The binder covered a surface of the target made of two adjoining parts: strands bearing several aromatic side chains, and a helix where small nonpolar residues lay among basic ones. The target was a Nudix hydrolase domain-containing protein from a Patescibacteria bacterium, and the binder was a helical minibinder of 64 residues.

Target sequence: MHNNFYASGFLYHPPSQQILLQQKVSIDNMSSEWLLFGGVYQEKEDPEELFRNLVLDLLDMEIREVLPVYSYLNENSDEFQYIVYSQLGELRNFSSKNGQTFGWFTFKEVLKLKVTEQTKHDIVVGQRVIEAAMRKSLGEHTFQ

Starting binder: MLTLSERFALANAAMFERARARGEDPRSIAGPTGLIDRDRAHDAVYRMSDDDLEELIRLLEALR

Computed backbone of the complex, before any changes:
């Protein structure tokens, strides 16, 4: 049995507390779902670079930091997953590309979107990690 | 230069030792950065204290 390697993630805008997701146009119900940005990679590759390249290809934008959320082995699909995010300083709109559209959502709004259960779990974990990261950052700058 | 995979493995080991030094069950905090299934990784993040999660994040950033 041979493990597949997969990385996926989202962009985060700290001032508005929103994340960017994509939605593929398709002929079935599953392809109308909102998705993380994801792709398959090989074990010797850096999943951070995969995510950076996906964002460049889809959004025509270079990102600097790729921040970790968590990782796991999905036994049903035999996939090893890295979930990541990157921060943007500005809330940009992104043009549709290749039948894909993009949208910014608060974490609360995501709960009402059509997403898979896996995507929902990844985003909920992402929220907790991001909130902890923000608390850590504020603690380091406690006295302005 | 460490890959993301290597950073997760090292951070997980450090969190394991942190739990052991406290006399705690290290499985409660090792999962989010380990090679375990999604449900267990999700549960591990939910069960971590805020302090432990902040330390995990610090370790992952420090290992860049």
């Amino acid at each position: 049995m041979h493990n597949n390697f997969y990385a996926s993630g989202f962009l985060y805008h700290p001032p508005s507390q929103q994340i960017l997701l994509q939605q593929k146009v398709s002929i079935d119900n599953m392809s109308s779902e909102w998705l993380l940005f994801g792709g398959v990679y090989q074990e010797k590759e850096d999943p951070e670079e995969l995510f950076r390249n996906l964002v460049l290809d889809l959004l025509d934008m270079e990102i600097r930091e790729v921040l970790p959320v968590y990782s796991y082995l999905n036994e049903n699909s035999d996939e090893f997953q890295y979930i990541v995010y990157s921060q943007l300083g500005e809330l940009r709109n992104f043009s549709s590309k290749n039948g894909q559209t993009f949208g910014w959502f608060t974490f609360k709004e995501v709960l009402k979107l059509k997403v898979t259960e896996q995507t929902k779990h990844d985003i909920v974990v992402g929220q907790r990690v991001i909130e902890a990261a923000m608390r850590k950052s504020l603690g380091e700058h406690t006295f302005q | 230069m460490l890959t993301l995979s290597e950073r997760f493995a090292l951070a997980n080991a450090a969190m394991f030792e942190r739990a052991r030094a406290r006399g705690e069950d290290p499985r409660s905090i090792a999962g989010p950065t380990g090679l375990i299934d999604r449900d267990r990784a999700h549960d591990a993040v939910y069960r971590m204290s805020d302090d432990d999660l902040e330390e995990l994040i610090r370790l992952l950033e420090a290992l860049r």

All structures and binding outcomes here were computed, and none was checked by experiment. Each variant carried binder mutations made on the incumbent, the best design up to that point, and was compared with it.

## Variant 1: Leu60→Ile

Leu60, in the binder's third helix, rested against target Pro68. In the Leu60→Ile variant, predicted recognition of the target was poorer. No reliable pose emerged, but branching close to the backbone may have suited this helical site badly. The starting design stayed.

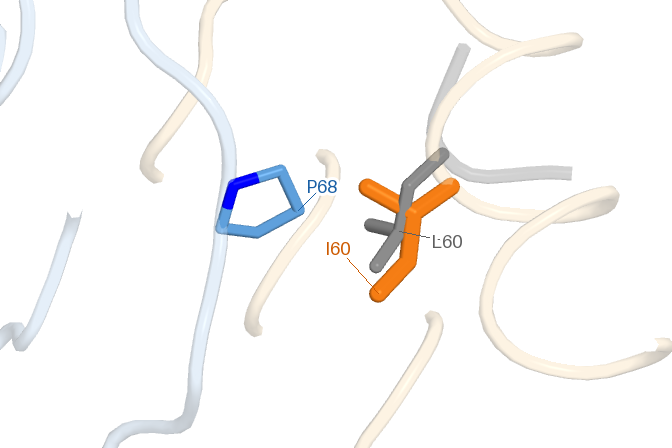
Leu60→Ile beside target Pro68, with the old side chain gray, the new one orange and the target blue. Only one of the repeated predictions is pictured each time, with dashes for its possible hydrogen bonds; only those that persist from model to model count as bonds in the text.

## Variant 2: Leu53→Tyr

Leu53, also in helix 3, lay against Arg128, Val129 and Ala132 of the target helix. With Leu53→Tyr, modelled binding went down sharply, and leucine was kept. The binder could not be placed with confidence; the ring was probably too large for so close a fit.

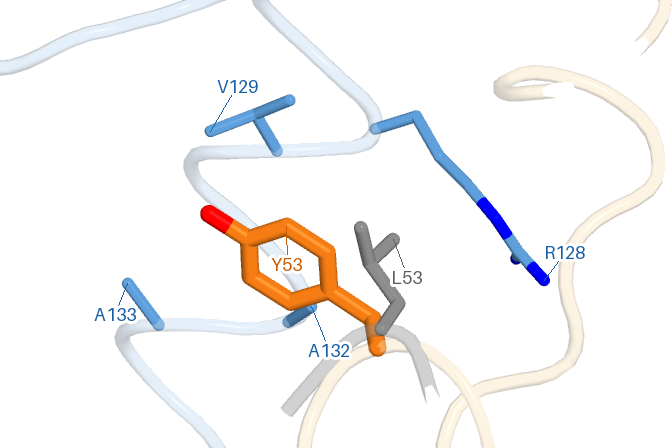
Leu53→Tyr with target Arg128, Val129, Ala132 and Ala133.

## Variant 3: Leu4→Tyr/Leu35→Phe

Leu4 in helix 1 touched target Pro47 and Tyr82, while Leu35 in a binder loop touched target Phe80. The pair was flagged for a possible large loss of predicted affinity and dropped. There was no dependable pose, and either added ring might have been responsible.

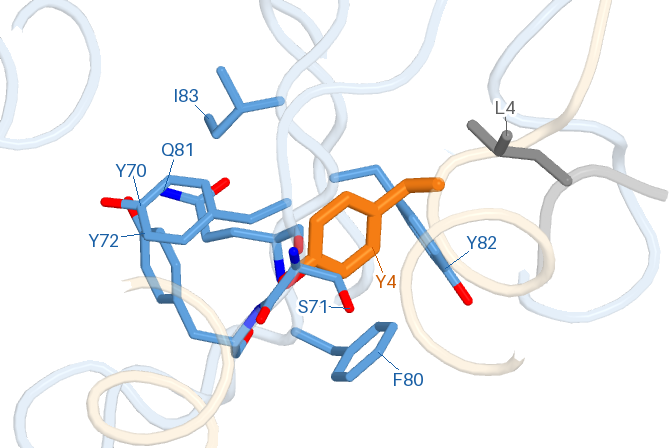
Leu4→Tyr, with the variant laid onto the earlier pose, and target residues including Tyr70, Phe80 and Tyr82.

## Variant 4: Phe8→Leu/Ile57→Arg

Phe8 in helix 1 covered target Pro68, Val69, Tyr70 and Tyr82; Ile57 in helix 3 met target Val129, Ala132 and Ala133. These mutations seemed to diminish computed affinity, and neither was retained. The binding geometry was uncertain. A charge on a nonpolar patch may have been costly, although the loss of the ring could also have mattered.

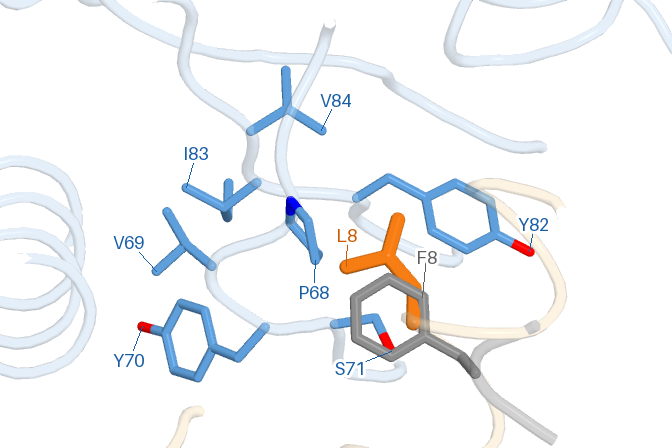
Phe8→Leu with target residues including Pro68, Val69, Tyr70 and Tyr82.

## Variant 5: Leu4→Tyr/Ile57→Met

This variant replaced Leu4, next to target Pro47 and Tyr82, and Ile57, on target Val129, Ala132 and Ala133. If tested, it was expected to come out behind the incumbent, which remained. No trustworthy pose was found. Tyrosine at binder position 4 had now appeared in two setbacks, though never alone.

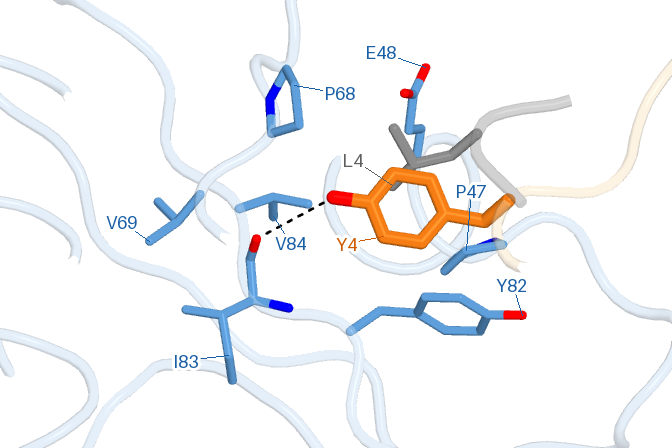
Leu4→Tyr with target residues including Pro47, Glu48, Pro68 and Tyr82.

## Variant 6: Glu54→Asp

Glu54 in helix 3 touched target Ala132 and formed a salt bridge with target Arg135. With Glu54→Asp, predicted recognition was about the same, so the incumbent stood. The shorter acid kept only the salt bridge, which may have been the part that mattered. Binder Arg64 gained a bridge to target Glu65, while binder Leu53 and Ile57 lost touch with target Val129 and Ala133, respectively.

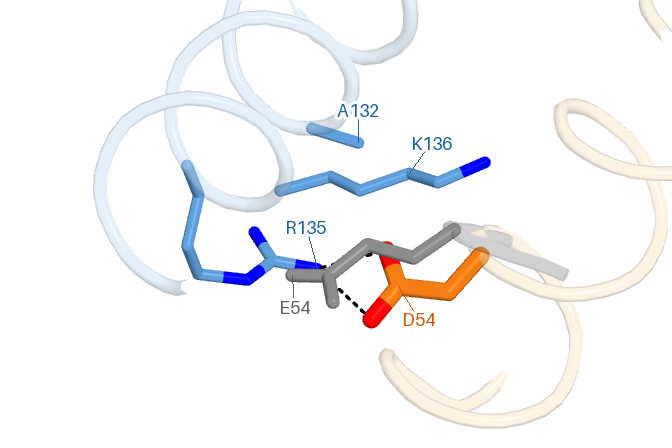
Glu54→Asp with target Ala132, Arg135 and Lys136.

## Variant 7: Leu60→Val

Leu60, the helix 3 partner of target Pro68, was shortened to valine. Modelled binding fell steeply, and the mutation was discarded. No convincing pose resulted. Valine and isoleucine both branch at the β-carbon and favor helices less than leucine does, and valine's shorter reach might explain its larger loss.

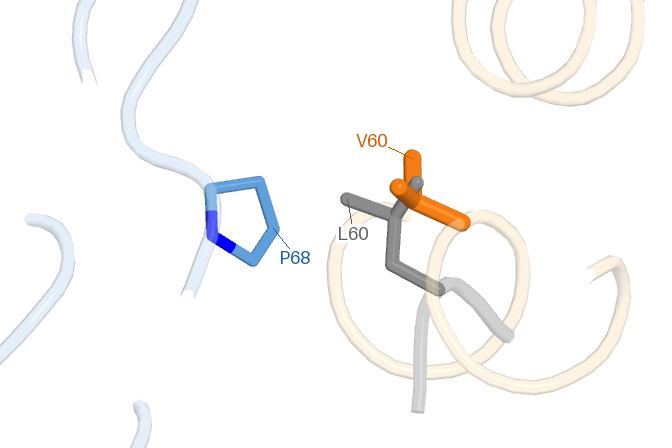
Leu60→Val beside target Pro68.

## Variant 8: Leu35→Arg

Loop residue Leu35 leaned on target Phe80. The prediction flagged Leu35→Arg as a possible affinity gain, and the variant became the incumbent. Arginine still lay against that ring, and binder Glu54 picked up a contact with target Lys136. A long chain with a charged tip plausibly suited a partly exposed aromatic surface.

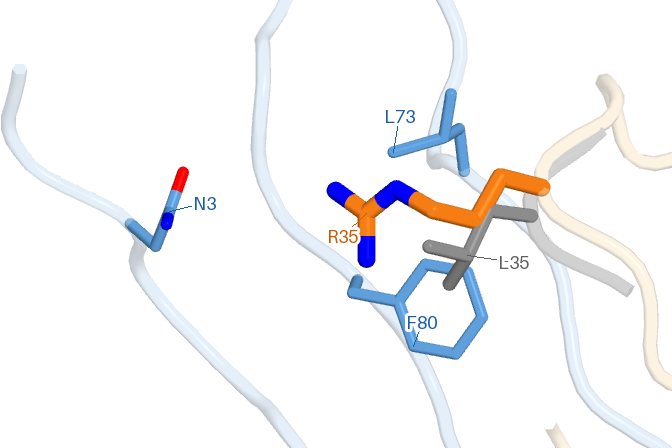
Leu35→Arg with target Asn3, Leu73 and Phe80.

## Variant 9: Phe8→Ile/Ala9→Glu

In the incumbent's first helix, Phe8 contacted target Pro68, Tyr70, Ser71 and Tyr82, whereas Ala9 had no consistent partner. Phe8→Ile/Ala9→Glu seemed to enhance predicted affinity, and both mutations were carried forward.

Ile8 touched just target Pro68 and Tyr82, and Glu9 made no lasting contact. Binder Thr3 gained a hydrogen bond to target Asp46, and binder Leu4 traded target Tyr82 for Glu48 and Pro68. Hydrogen bonds from binder Ser5 to target Tyr82 and from binder Pro32 to target Ser71 disappeared. The smaller side chain may have let helix 1 resettle, but the two mutations were not separated.

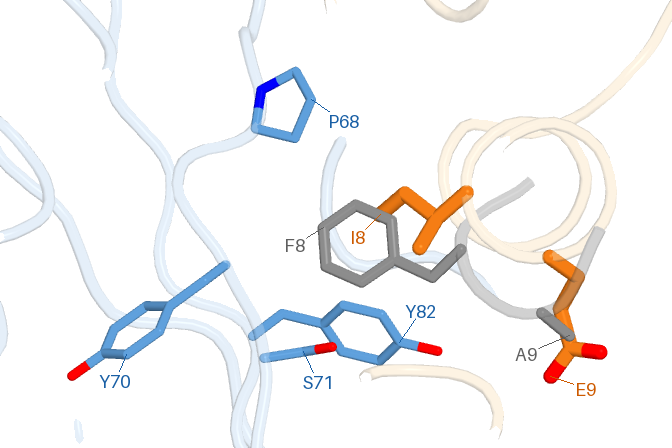
Phe8→Ile/Ala9→Glu with target Pro68, Tyr70, Ser71 and Tyr82.

## Variant 10: Tyr46→Leu

Tyr46 in helix 2 sat against target Val124. In a test, Tyr46→Leu would be expected to finish ahead of the incumbent, and it was adopted. Leucine kept that contact and added target Arg128, perhaps fitting along the arginine's nonpolar stem more easily than a rigid ring could.

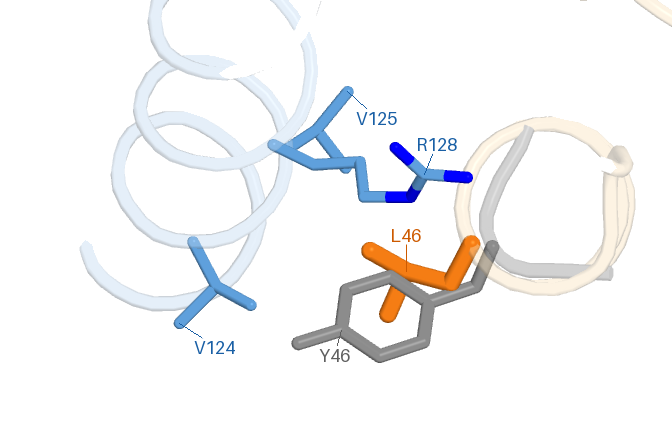
Tyr46→Leu with target Val124, Val125 and Arg128.

## Variant 11: Pro32→Ala/Arg35→Lys

In the binder loop, Pro32 only grazed target Ser71, and Arg35 rested on target Phe80. In this variant, computed recognition was better, making it the incumbent. Ala32 had no stable contact, Lys35 stayed on the ring, and binder Asp39 gained a hydrogen bond to target His121. Removing proline may have relaxed the loop, or lysine may have fitted better.

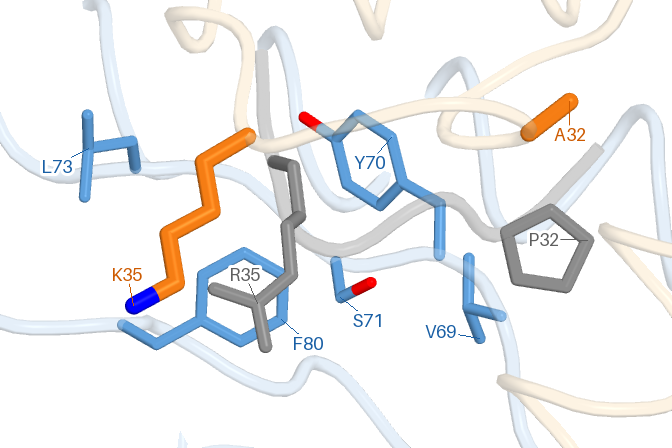
Pro32→Ala/Arg35→Lys with target residues including Ser71, Leu73 and Phe80.

## Variant 12: Leu4→Glu/Ser5→Phe

Leu4 and Ser5, at the start of helix 1, both hydrogen-bonded to target Asp46. The leucine also touched target Glu48 and Pro68, and the serine target Pro47 and Tyr82. With both replaced, predicted binding dropped a long way, and the variant was rejected. No pose was credible. Glutamate could have been repelled by the target's acids, while phenylalanine added bulk and removed a bonding hydroxyl.

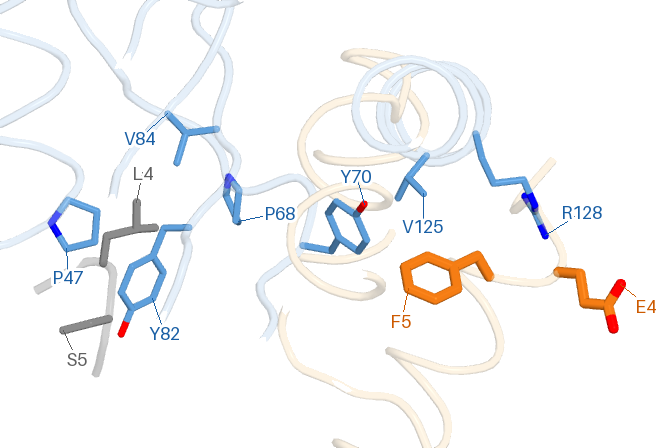
Leu4→Glu/Ser5→Phe laid onto the earlier pose, with target residues including Pro47, Pro68 and Tyr82.

## Variant 13: Ala41→Ile

Ala41 in helix 2 was tucked against target Tyr70. Ala41→Ile drew a flag for a possible large loss of modelled affinity, so alanine stayed. Isoleucine reached both target Tyr70 and Tyr72, but binder Thr3 and Ser5 lost their hydrogen bonds to target Asp46. The extra bulk may have shifted the binder enough to loosen helix 1.

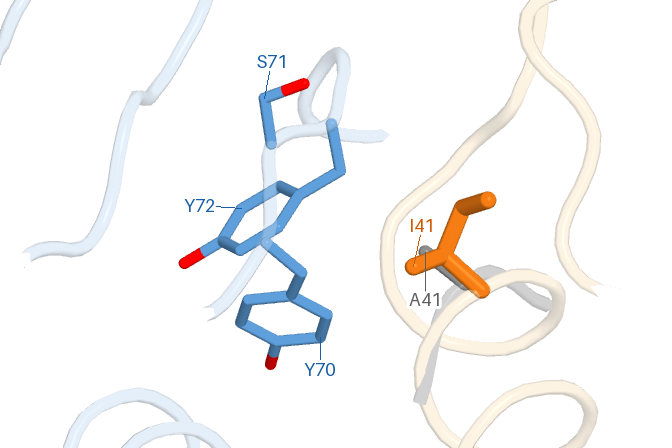
Ala41→Ile with target Tyr70, Ser71 and Tyr72.

## Variant 14: Lys35→Arg/Leu46→Arg

Lys35 in the loop lay on target Phe80, and Leu46 in helix 2 on target Val124 and Arg128. The two arginines appeared to weaken predicted affinity and were not kept. Arg35 only brushed the ring, Arg46 made just a backbone hydrogen bond to target Arg128, and binder Asp39 lost its bond to target His121. Lost packing and like charges at position 46 were plausible causes, though neither mutation was isolated here.

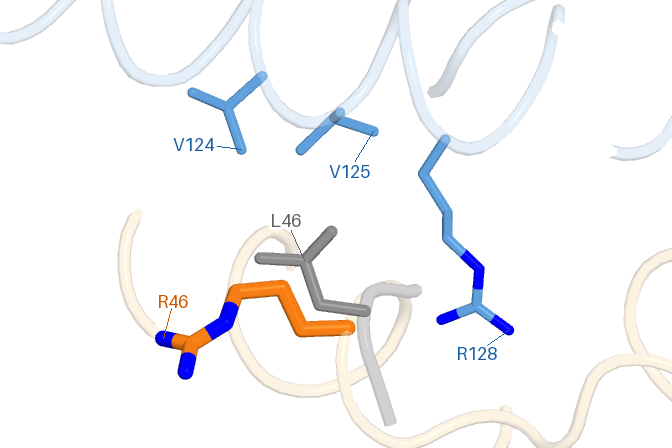
Leu46→Arg with target Val124, Val125 and Arg128.

## Variant 15: Ile36→Ser

Ile36 in the loop shared a main-chain hydrogen bond with target Leu73. Ile36→Ser was predicted to come out far behind the incumbent and was set aside. Serine lost that bond and scarcely reached target Glu75, while binder Asp37 now bonded to and lay against target Leu73. Isoleucine had probably held the loop in register with the target strand.

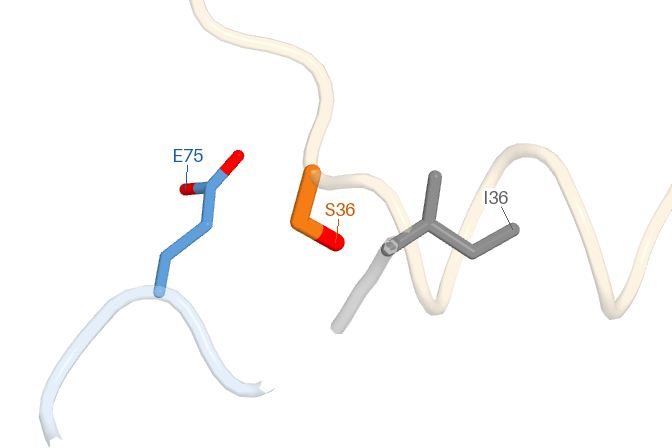
Ile36→Ser near target Glu75, with the old binder laid onto the new pose.

## Variant 16: Ile8→Leu/Pro26→Val

Ile8 in helix 1 met target Pro68 and Tyr82; Pro26, in a loop, had no regular contact with the target. In this variant, modelled recognition was poorer, and the incumbent held. Leu8 added target Tyr70 and Ser71, and binder Leu4 added target Val84, so the contacts did not explain the decline. Losing proline's rigidity may have contributed.

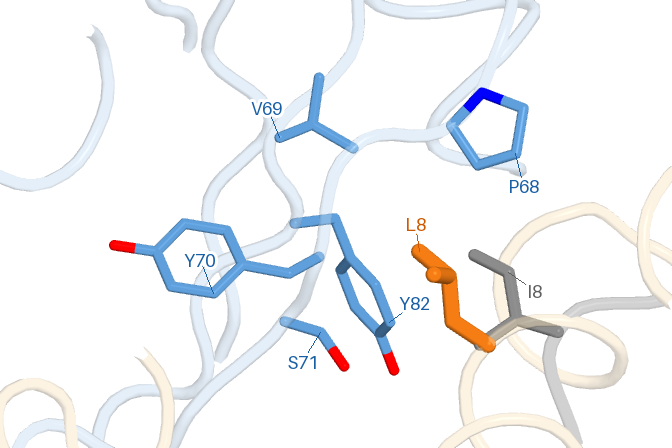
Ile8→Leu with target Pro68, Val69, Tyr70, Ser71 and Tyr82.

## The resulting design

The best design overall was variant 11, which differed from the start by Phe8→Ile/Ala9→Glu/Pro32→Ala/Leu35→Lys/Tyr46→Leu. It was predicted to be far better than the starting binder, and its interface was modelled with confidence.

Final binder: MLTLSERIELANAAMFERARARGEDPRSIAGATGKIDRDRAHDAVLRMSDDDLEELIRLLEALR

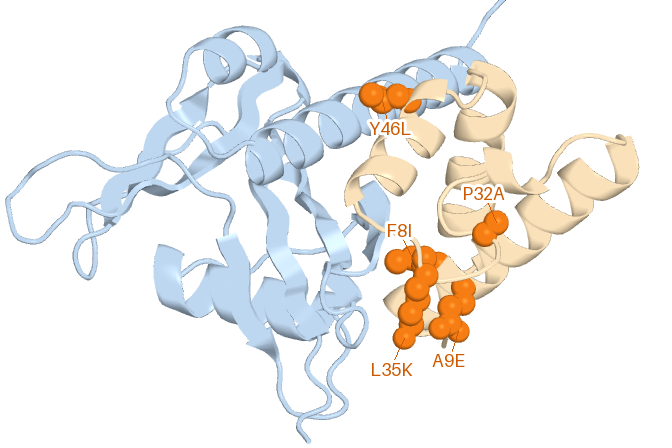
The whole final complex, with the target pale blue, the binder pale orange and side chains that differ from the start as orange spheres.

## What the predictions favored

On the target's strands, the predictions favored modest nonpolar side chains: binder Leu4, Ile8 and Leu60 around target Pro68, and a small Ala41 against target Tyr70. Nearby, binder residues 3 to 5 hydrogen-bonded to target Asp46. In the binder loop, Ile36 paired with the backbone of target Leu73, and a long basic residue at position 35 suited target Phe80.

Along the target helix, the favored design laid aliphatic Val45, Leu46, Leu53 and Ile57 over the stretch from target Val124 to Ala133. Binder acids at positions 50, 54 and 61 paired with target Arg128, Arg135 and Lys136. Only position 54 was varied among these acids, and either acid served there.

The predictions disfavored added bulk at binder positions 41 and 53, β-branching at 60 and serine at 36. With less certainty, because they came only in pairs, they also disfavored arginine at 46 or 57, tyrosine or glutamate at 4, and phenylalanine at 5. Extra local contacts did not reliably help, and side chains that let the whole binder stay seated appeared to matter more.